# Replacements in a minibinder against ribosomal protein uL6

The target was large ribosomal subunit protein uL6 from Desulfovibrio desulfuricans.

Target sequence: MSRIGKLPIPVPNGVEVKIGTDVVEVKGPKGSLSTPVCSLLQYEQADGHVVLTRIEDDRVTRAQHGLRRSLLSNCIDGVTKGFSKALEVIGVGYRVAVKGNIIELQVGYSHPVLVELPEGLKATVEGQVLTISGIDKELVGEMAARIRRIRKPEPYKGKGIKYATETIRRKVGKSGGKK

Starting binder sequence: DDDYGYYDGIMAYDPYNDGPFYVDDPDYYYDRRGRRRRFRSPEEKERARRAAERRMRRYVREERRERAQ

Backbone model:
Amino acid sequence: MSRIGKLPIPVPNGVEVKIGTDVVEVKGPKGSLSTPVCSLLQYEQADGHVVLTRIEDDRVTRAQHGLRRSLLSNCIDGVTKGFSKALEVIGVGYRVAVKGNIIELQVGYSHPVLVELPEGLKATVEGQVLTISGIDKELVGEMAARIRRIRKPEPYKGKGIKYATETIRRKVGKSGGKK
Amino acid sequence: DDDYGYYDGIMAYDPYNDGPFYVDDPDYYYDRRGRRRRFRSPEEKERARRAAERRMRRYVREERRERAQ
Repeated sequence: MSRIGKLPIPVPNGVEVKIGTDVVEVKGPKGSLSTPVCSLLQYEQADGHVVLTRIEDDRVTRAQHGLRRSLLSNCIDGVTKGFSKALEVIGVGYRVAVKGNIIELQVGYSHPVLVELPEGLKATVEGQVLTISGIDKELVGEMAARIRRIRKPEPYKGKGIKYATETIRRKVGKSGGKK
Repeated sequence: DDDYGYYDGIMAYDPYNDGPFYVDDPDYYYDRRGRRRRFRSPEEKERARRAAERRMRRYVREERRERAQ
């Protein structure tokens, strides 16, 4: 009884959580998401909250408890607030554009790079800043990481695609081949 | 099975050679519900790749036509 999770997960107004046998479904203003039920946990919904309780107190169950709380919270945040990740395209002659669900990058390859967004993701461009948005936190983050990988920031001039929030460590001496 | 039309590969387009090449060629795709799925067979992956190439070739052709106007 005293071993329930430290913080219940609040369910805001406008969000419907349906705890099924195999999945937890989360519906909100921005759409719907689901996350698998973990058999090591008991799910209870009461008073505008969801509480996940461990069936047993072992290391595997404790790990699953934390993971499943985070996944459910992300579903709730996703269908209400959404998630976004901003990327900055840095470099002379580097360009980014979006047309529909296709991102076009001119980032030093001899050809433009085209990225097709899956359903559930949208992209916008303001100047040299590309923002990926969606309700699925994992999908947003994974797509942003894949786009950054197309041209990681190089250490001398900082050219490339970086997360808007990251700091690029630069090296001095662009002419020296030091070993 | 109707979701494997979406291919999560990253393509570069070569305007001087006929068509795209792949910058990233993963063994997974995203279904209509946004869930990451692994291809069940090499044949399924190849079908998804061909579908993505057709979409990208159409996009490139439309871009060329618009620039020519």

All structures and effects on binding here were computational predictions, not measurements.

## Mutant 1: M to E at position 11, A to E at position 51

Both replacements added negative charge to the binder, in its first strand and its helix respectively. The starting design could not be docked reliably, so neither old residue had assignable contacts. Predicted affinity fell. The mutant's placement was also uncertain, leaving no structural explanation.

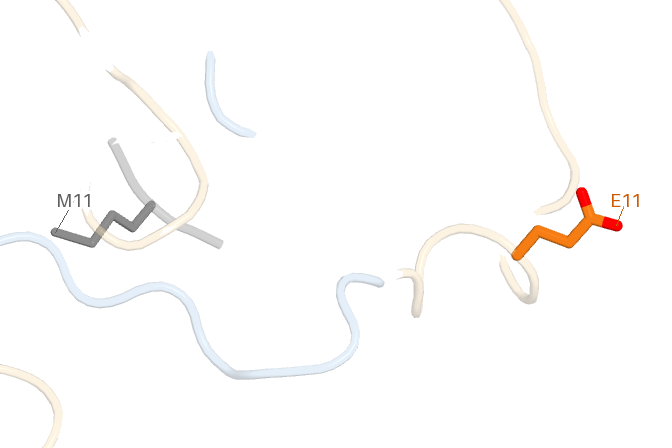
M to E at binder position 11, with the old binder overlaid on the new pose, the old side chain gray and the new orange; target residues, blue in other close-ups, are too distant to appear. In every panel, a dashed line is a polar contact in that particular model; some don't hold up in repeat predictions, and the text doesn't count them.

## Mutant 2: M to A at position 11, Y to N at 28, R to H at 36

These replacements shortened side chains in the binder's first, third and fourth strands, none with a known partner. They were predicted to impair binding. No dependable pose emerged to show why, and the starting sequence remained the working design.

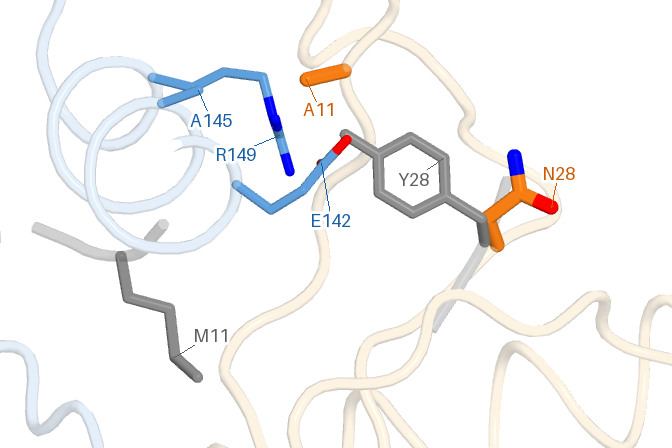
M to A at position 11 and Y to N at 28, with the old binder overlaid on the new pose and target E142, A145 and R149 drawn.

## Mutant 3: Y to D at position 6, P to T at 15, P to S at 26

All three old residues lay in binder loops, with their contacts unresolved. Predicted affinity was lower, and the binding mode stayed unclear. Removing two prolines may have loosened the loops, but that could not be separated from the change at position 6.

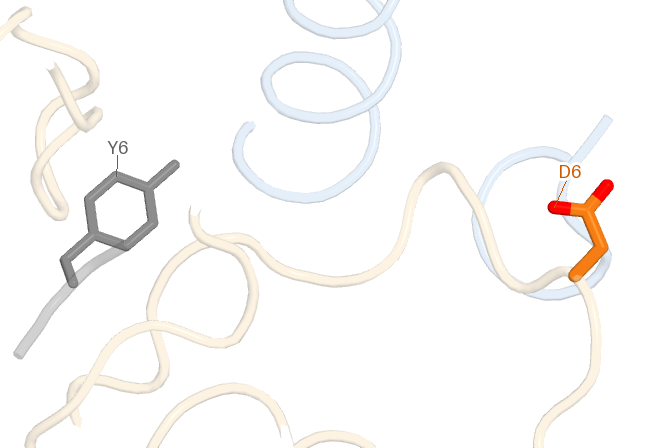
Y to D at position 6, with the old binder overlaid on the new pose and no target residue within range.

## Mutant 4: Y to K at position 6

Binder Y6, a loop aromatic with no established partner, became a flexible, positively charged residue. Predicted affinity rose slightly, and this became the working design. The complex could now be modelled well enough to read contacts, although K6 made no consistent one. Any benefit was perhaps indirect, such as offsetting the binder's acidic N-terminus.

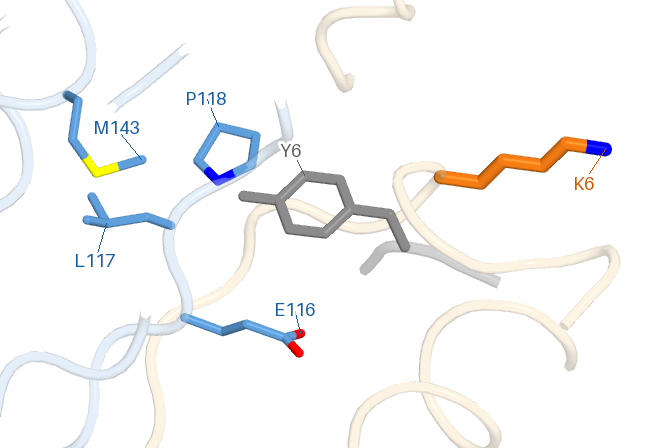
Y to K at position 6, with target E116, L117, P118 and M143.

## Mutant 5: F to Y at position 21, M to F at position 56

Binder F21, in the second strand, rested against target Y109, while M56 in the helix lay against target I102 and L114. The pair of replacements was predicted to be deleterious and was dropped. The pose became uncertain again. An added hydroxyl or a rigid ring may have fitted these largely nonpolar contacts poorly.

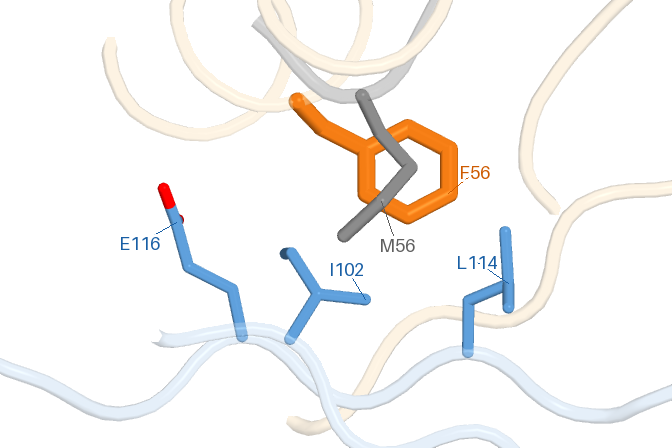
M to F at position 56, with target I102, L114 and E116.

## Mutant 6: G to P at position 9, D to V at position 14

Binder loop residue G9 grazed target R146, and D14 in the first strand sat against target H111. Predicted affinity fell slightly, so the working design stood. No reliable new contacts could be read. Proline may have restricted the turn into the strand, or valine may have been a poorer neighbor for the polar histidine.

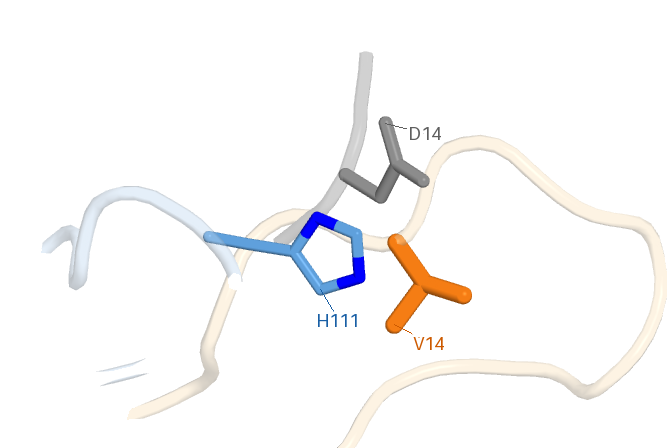
D to V at position 14, with target H111.

## Mutant 7: D to S at position 8, M to I at 11, F to L at 21

Binder loop residue D8 made a backbone hydrogen bond to target R146, M11 paired backbone to backbone with target L114, and F21 touched target Y109. Predicted affinity was higher, and all three replacements entered the working design.

S8 and I11 kept those hydrogen bonds, as main-chain contacts often allow, while L21 only brushed target H111. Elsewhere, binder Y30 moved from target E138 to P118, and binder Y59 gained packing and a hydrogen bond with target E104. The benefit may have come from this resettling, but no single replacement could be credited.

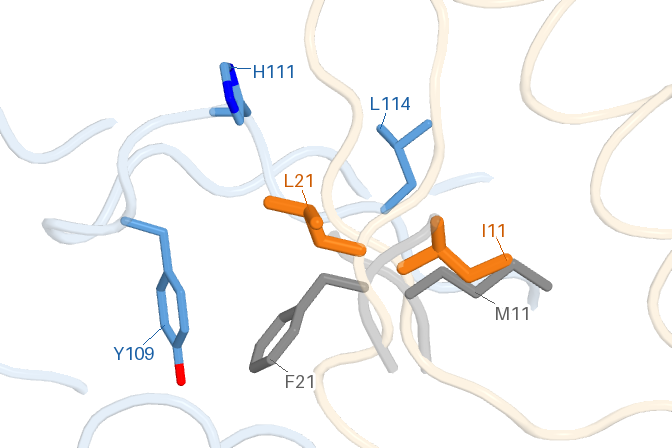
M to I at position 11 and F to L at 21, with target Y109, H111 and L114.

## Mutant 8: S to D at position 8, I to A at 11, M to L at 56

Binder S8 and I11 held the backbone bonds to target R146 and L114, and M56 spanned target L114 and E116. The combination was predicted to impair binding and was not kept.

Both backbone bonds survived, but L56 reached only target L114. Binder Y4 lost its contacts with target N101 and E116, and Y30 left target P118. Leucine's shorter reach or alanine's weaker preference for strands could have contributed.

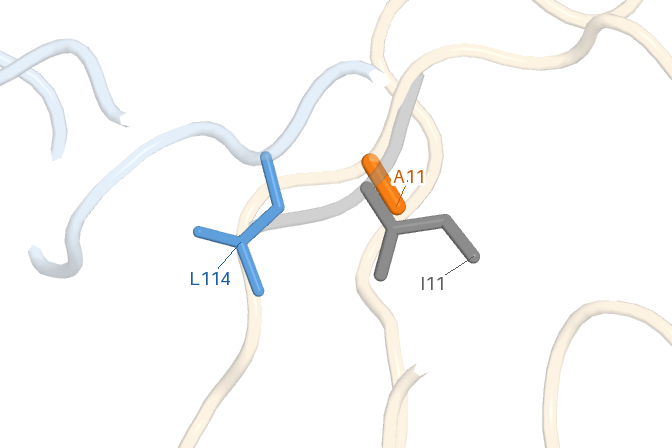
I to A at position 11, with target L114.

## Mutant 9: A to V at position 12, P to N at 15, D to Y at 24

Binder A12, in the first strand, nestled against target V113, and loop residue P15 against target H111. D24, in the second strand, formed a salt bridge with target R146. Predicted affinity fell, and the mutant was set aside. It lacked a trustworthy pose, so crowding by valine or a loosened loop remained only possibilities.

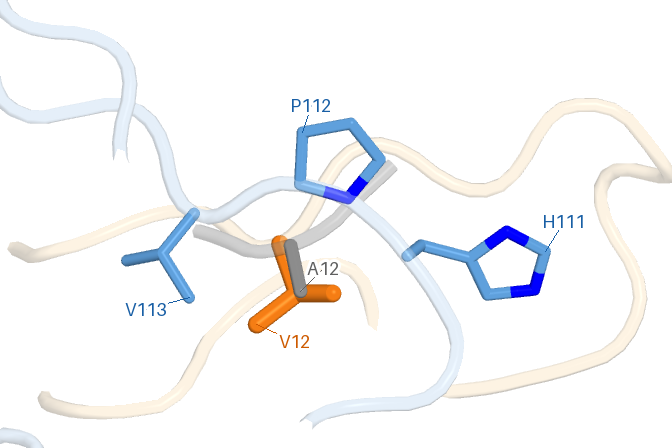
A to V at position 12, with target H111, P112 and V113.

## Mutant 10: P to Y at position 15

Binder P15, which leaned on target H111 just beyond the first strand, was replaced alone. Predicted affinity was far lower, and the binder could no longer be placed with confidence. Proline's compact ring and constrained backbone probably shaped this loop to suit the target. That agreed with the losses for threonine and asparagine here, although both had come with other replacements.

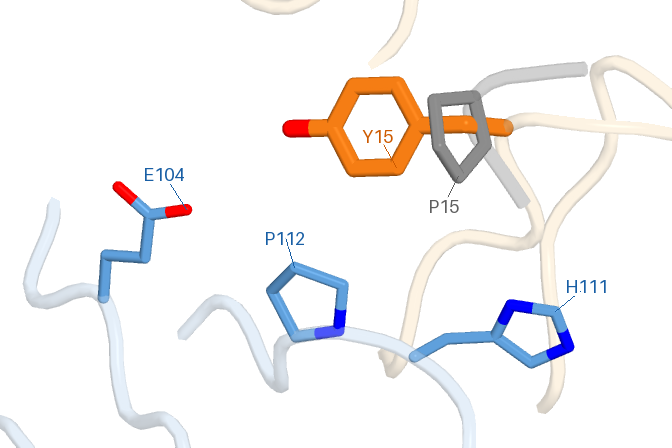
P to Y at position 15, with target E104, H111 and P112.

## Mutant 11: D to Y at position 24, R to M at position 55

Binder D24 paired with target R146, while helix residue R55 lay along target E116 and formed a salt bridge with it. Predicted affinity fell sharply, leaving the working design unchanged. The pose was unreliable, but neither new side chain could form a salt bridge. Losing the charge pair with target E116 was one plausible cause, though the two replacements were not separated.

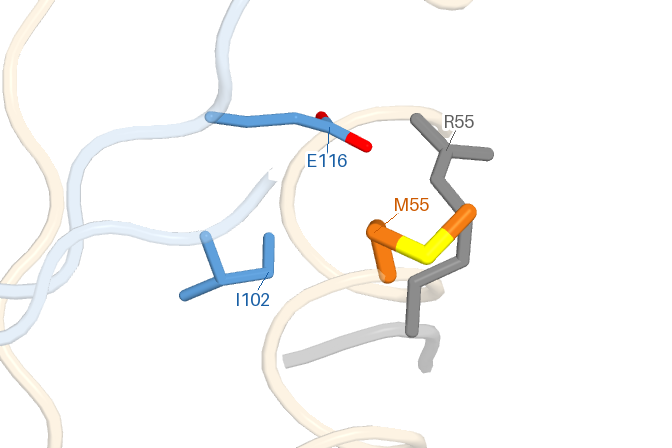
R to M at position 55, with target I102 and E116.

## Mutant 12: I to M at position 11, P to F at position 20

Binder I11 was paired with the backbone of target L114, whereas P20, in the second strand, had no lasting target contact. Predicted affinity rose greatly, and both replacements were carried forward.

M11 kept the backbone bond, and F20 still had no regular partner. The new contacts lay elsewhere: binder L21 met target Y109, M56 reached target I102, and Y30 hydrogen-bonded to target R146. Meanwhile, binder Y13 lost a backbone bond to target P112, and binder Y4 and Y59 lost packing against target E116 and E104, respectively. Proline lacks the amide hydrogen used in strand pairing, so removing it may have improved the binder's own sheet. The restored methionine may also have contributed.

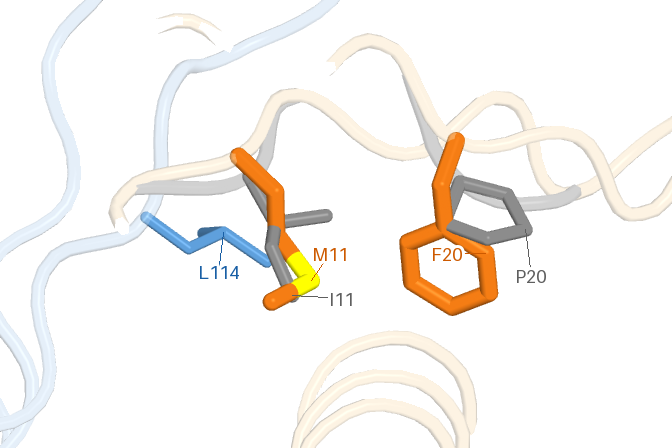
I to M at position 11 and P to F at 20, with target L114.

## Mutant 13: R to Q at position 57

Binder R57 sat in the helix without consistently touching the target. Its replacement was predicted to be neutral and was not adopted.

Q57 likewise found no partner, which probably explained the tolerance. Binder Y28 gained a hydrogen bond to target R146, and R35 a salt bridge to target D136. Target E104 lost both its hydrogen bond with binder Y59 and its unfavorable closeness to binder E63.

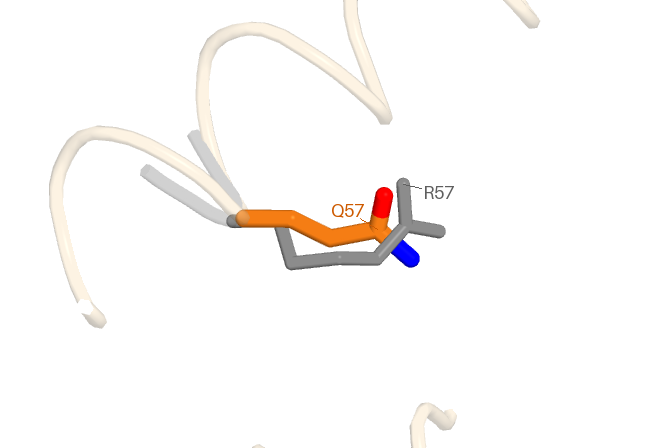
R to Q at position 57, with no target residue near enough to show.

## Mutant 14: Y to E at position 4, D to Y at position 24

Binder loop residue Y4 had no persistent contact at this stage, and D24 still formed its salt bridge with target R146. Predicted affinity was about the same, so the working design stayed.

E4 remained unengaged, while Y24 lay against target R146 and binder Y28 hydrogen-bonded to that arginine. One like-charge pairing appeared (binder R67 with target R95) as another vanished (binder E63 with target E104). Aromatic packing against arginine may have stood in for the salt bridge. This suggested that the accompanying replacements drove the losses in mutants 9 and 11, although those had a different parent design.

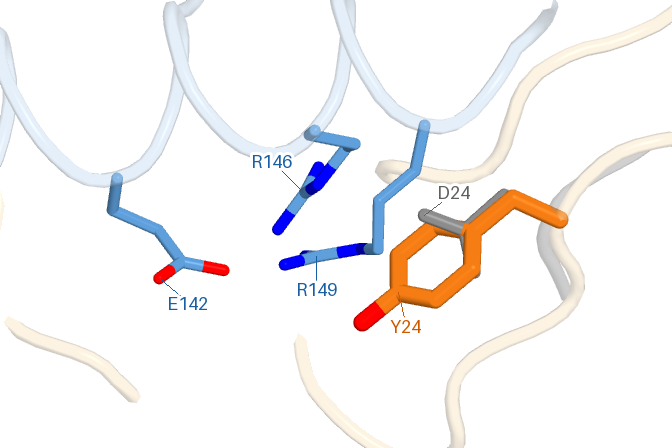
D to Y at position 24, with target E142, R146 and R149.

## The final design and what the target wanted

The best design overall was mutant 12: DDDYGKYSGIMAYDPYNDGFLYVDDPDYYYDRRGRRRRFRSPEEKERARRAAERRMRRYVREERRERAQ

It carried Y to K at position 6, D to S at 8, P to F at 20 and F to L at 21, with position 11 back to methionine. Its predicted affinity was far higher than the starting design's, and its interface was modelled with confidence.

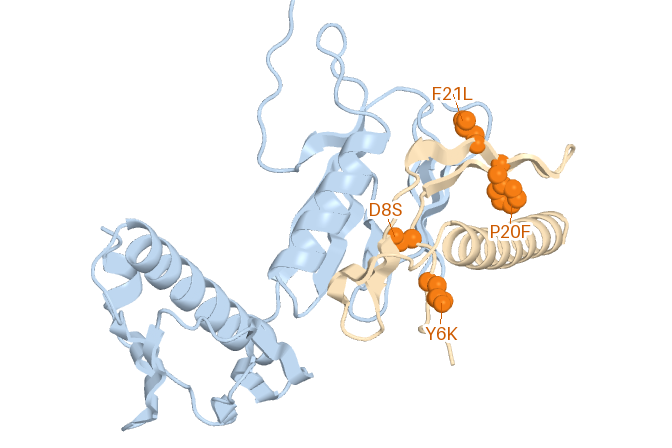
The final complex, with the target pale blue, the binder pale orange and side chains that differ from the start as orange spheres.

The predictions favored a binder strand paired with the backbone of target L114, with methionine or isoleucine at position 11. Nonpolar side chains surrounded it: binder I10 against target V115, R146 and I150, a small A12 against target V113, and L21 and V23 against target Y109. Binder D14 added a hydrogen bond to target H111.

On the binder's helix, long or aromatic side chains at M56 and Y59 covered target I102 and L114. Complementary charges bordered them, with binder R55 meeting target E116, and binder E63 and E66 meeting target K99. On the target's helix, E142 took hydrogen bonds from binder Y28 and Y30 and a salt bridge from binder R36. Target R146 engaged the backbone at binder S8 and accepted either aspartate or tyrosine at position 24. Many of these contacts were never probed by replacement.

The predictions most clearly favored keeping proline in the binder's loop at position 15. On the weaker evidence of combined replacements, they favored avoiding proline in the strand at 20, alanine or glutamate at 11, valine at 12, loss of the positive charge at 55, and leucine or phenylalanine at 56.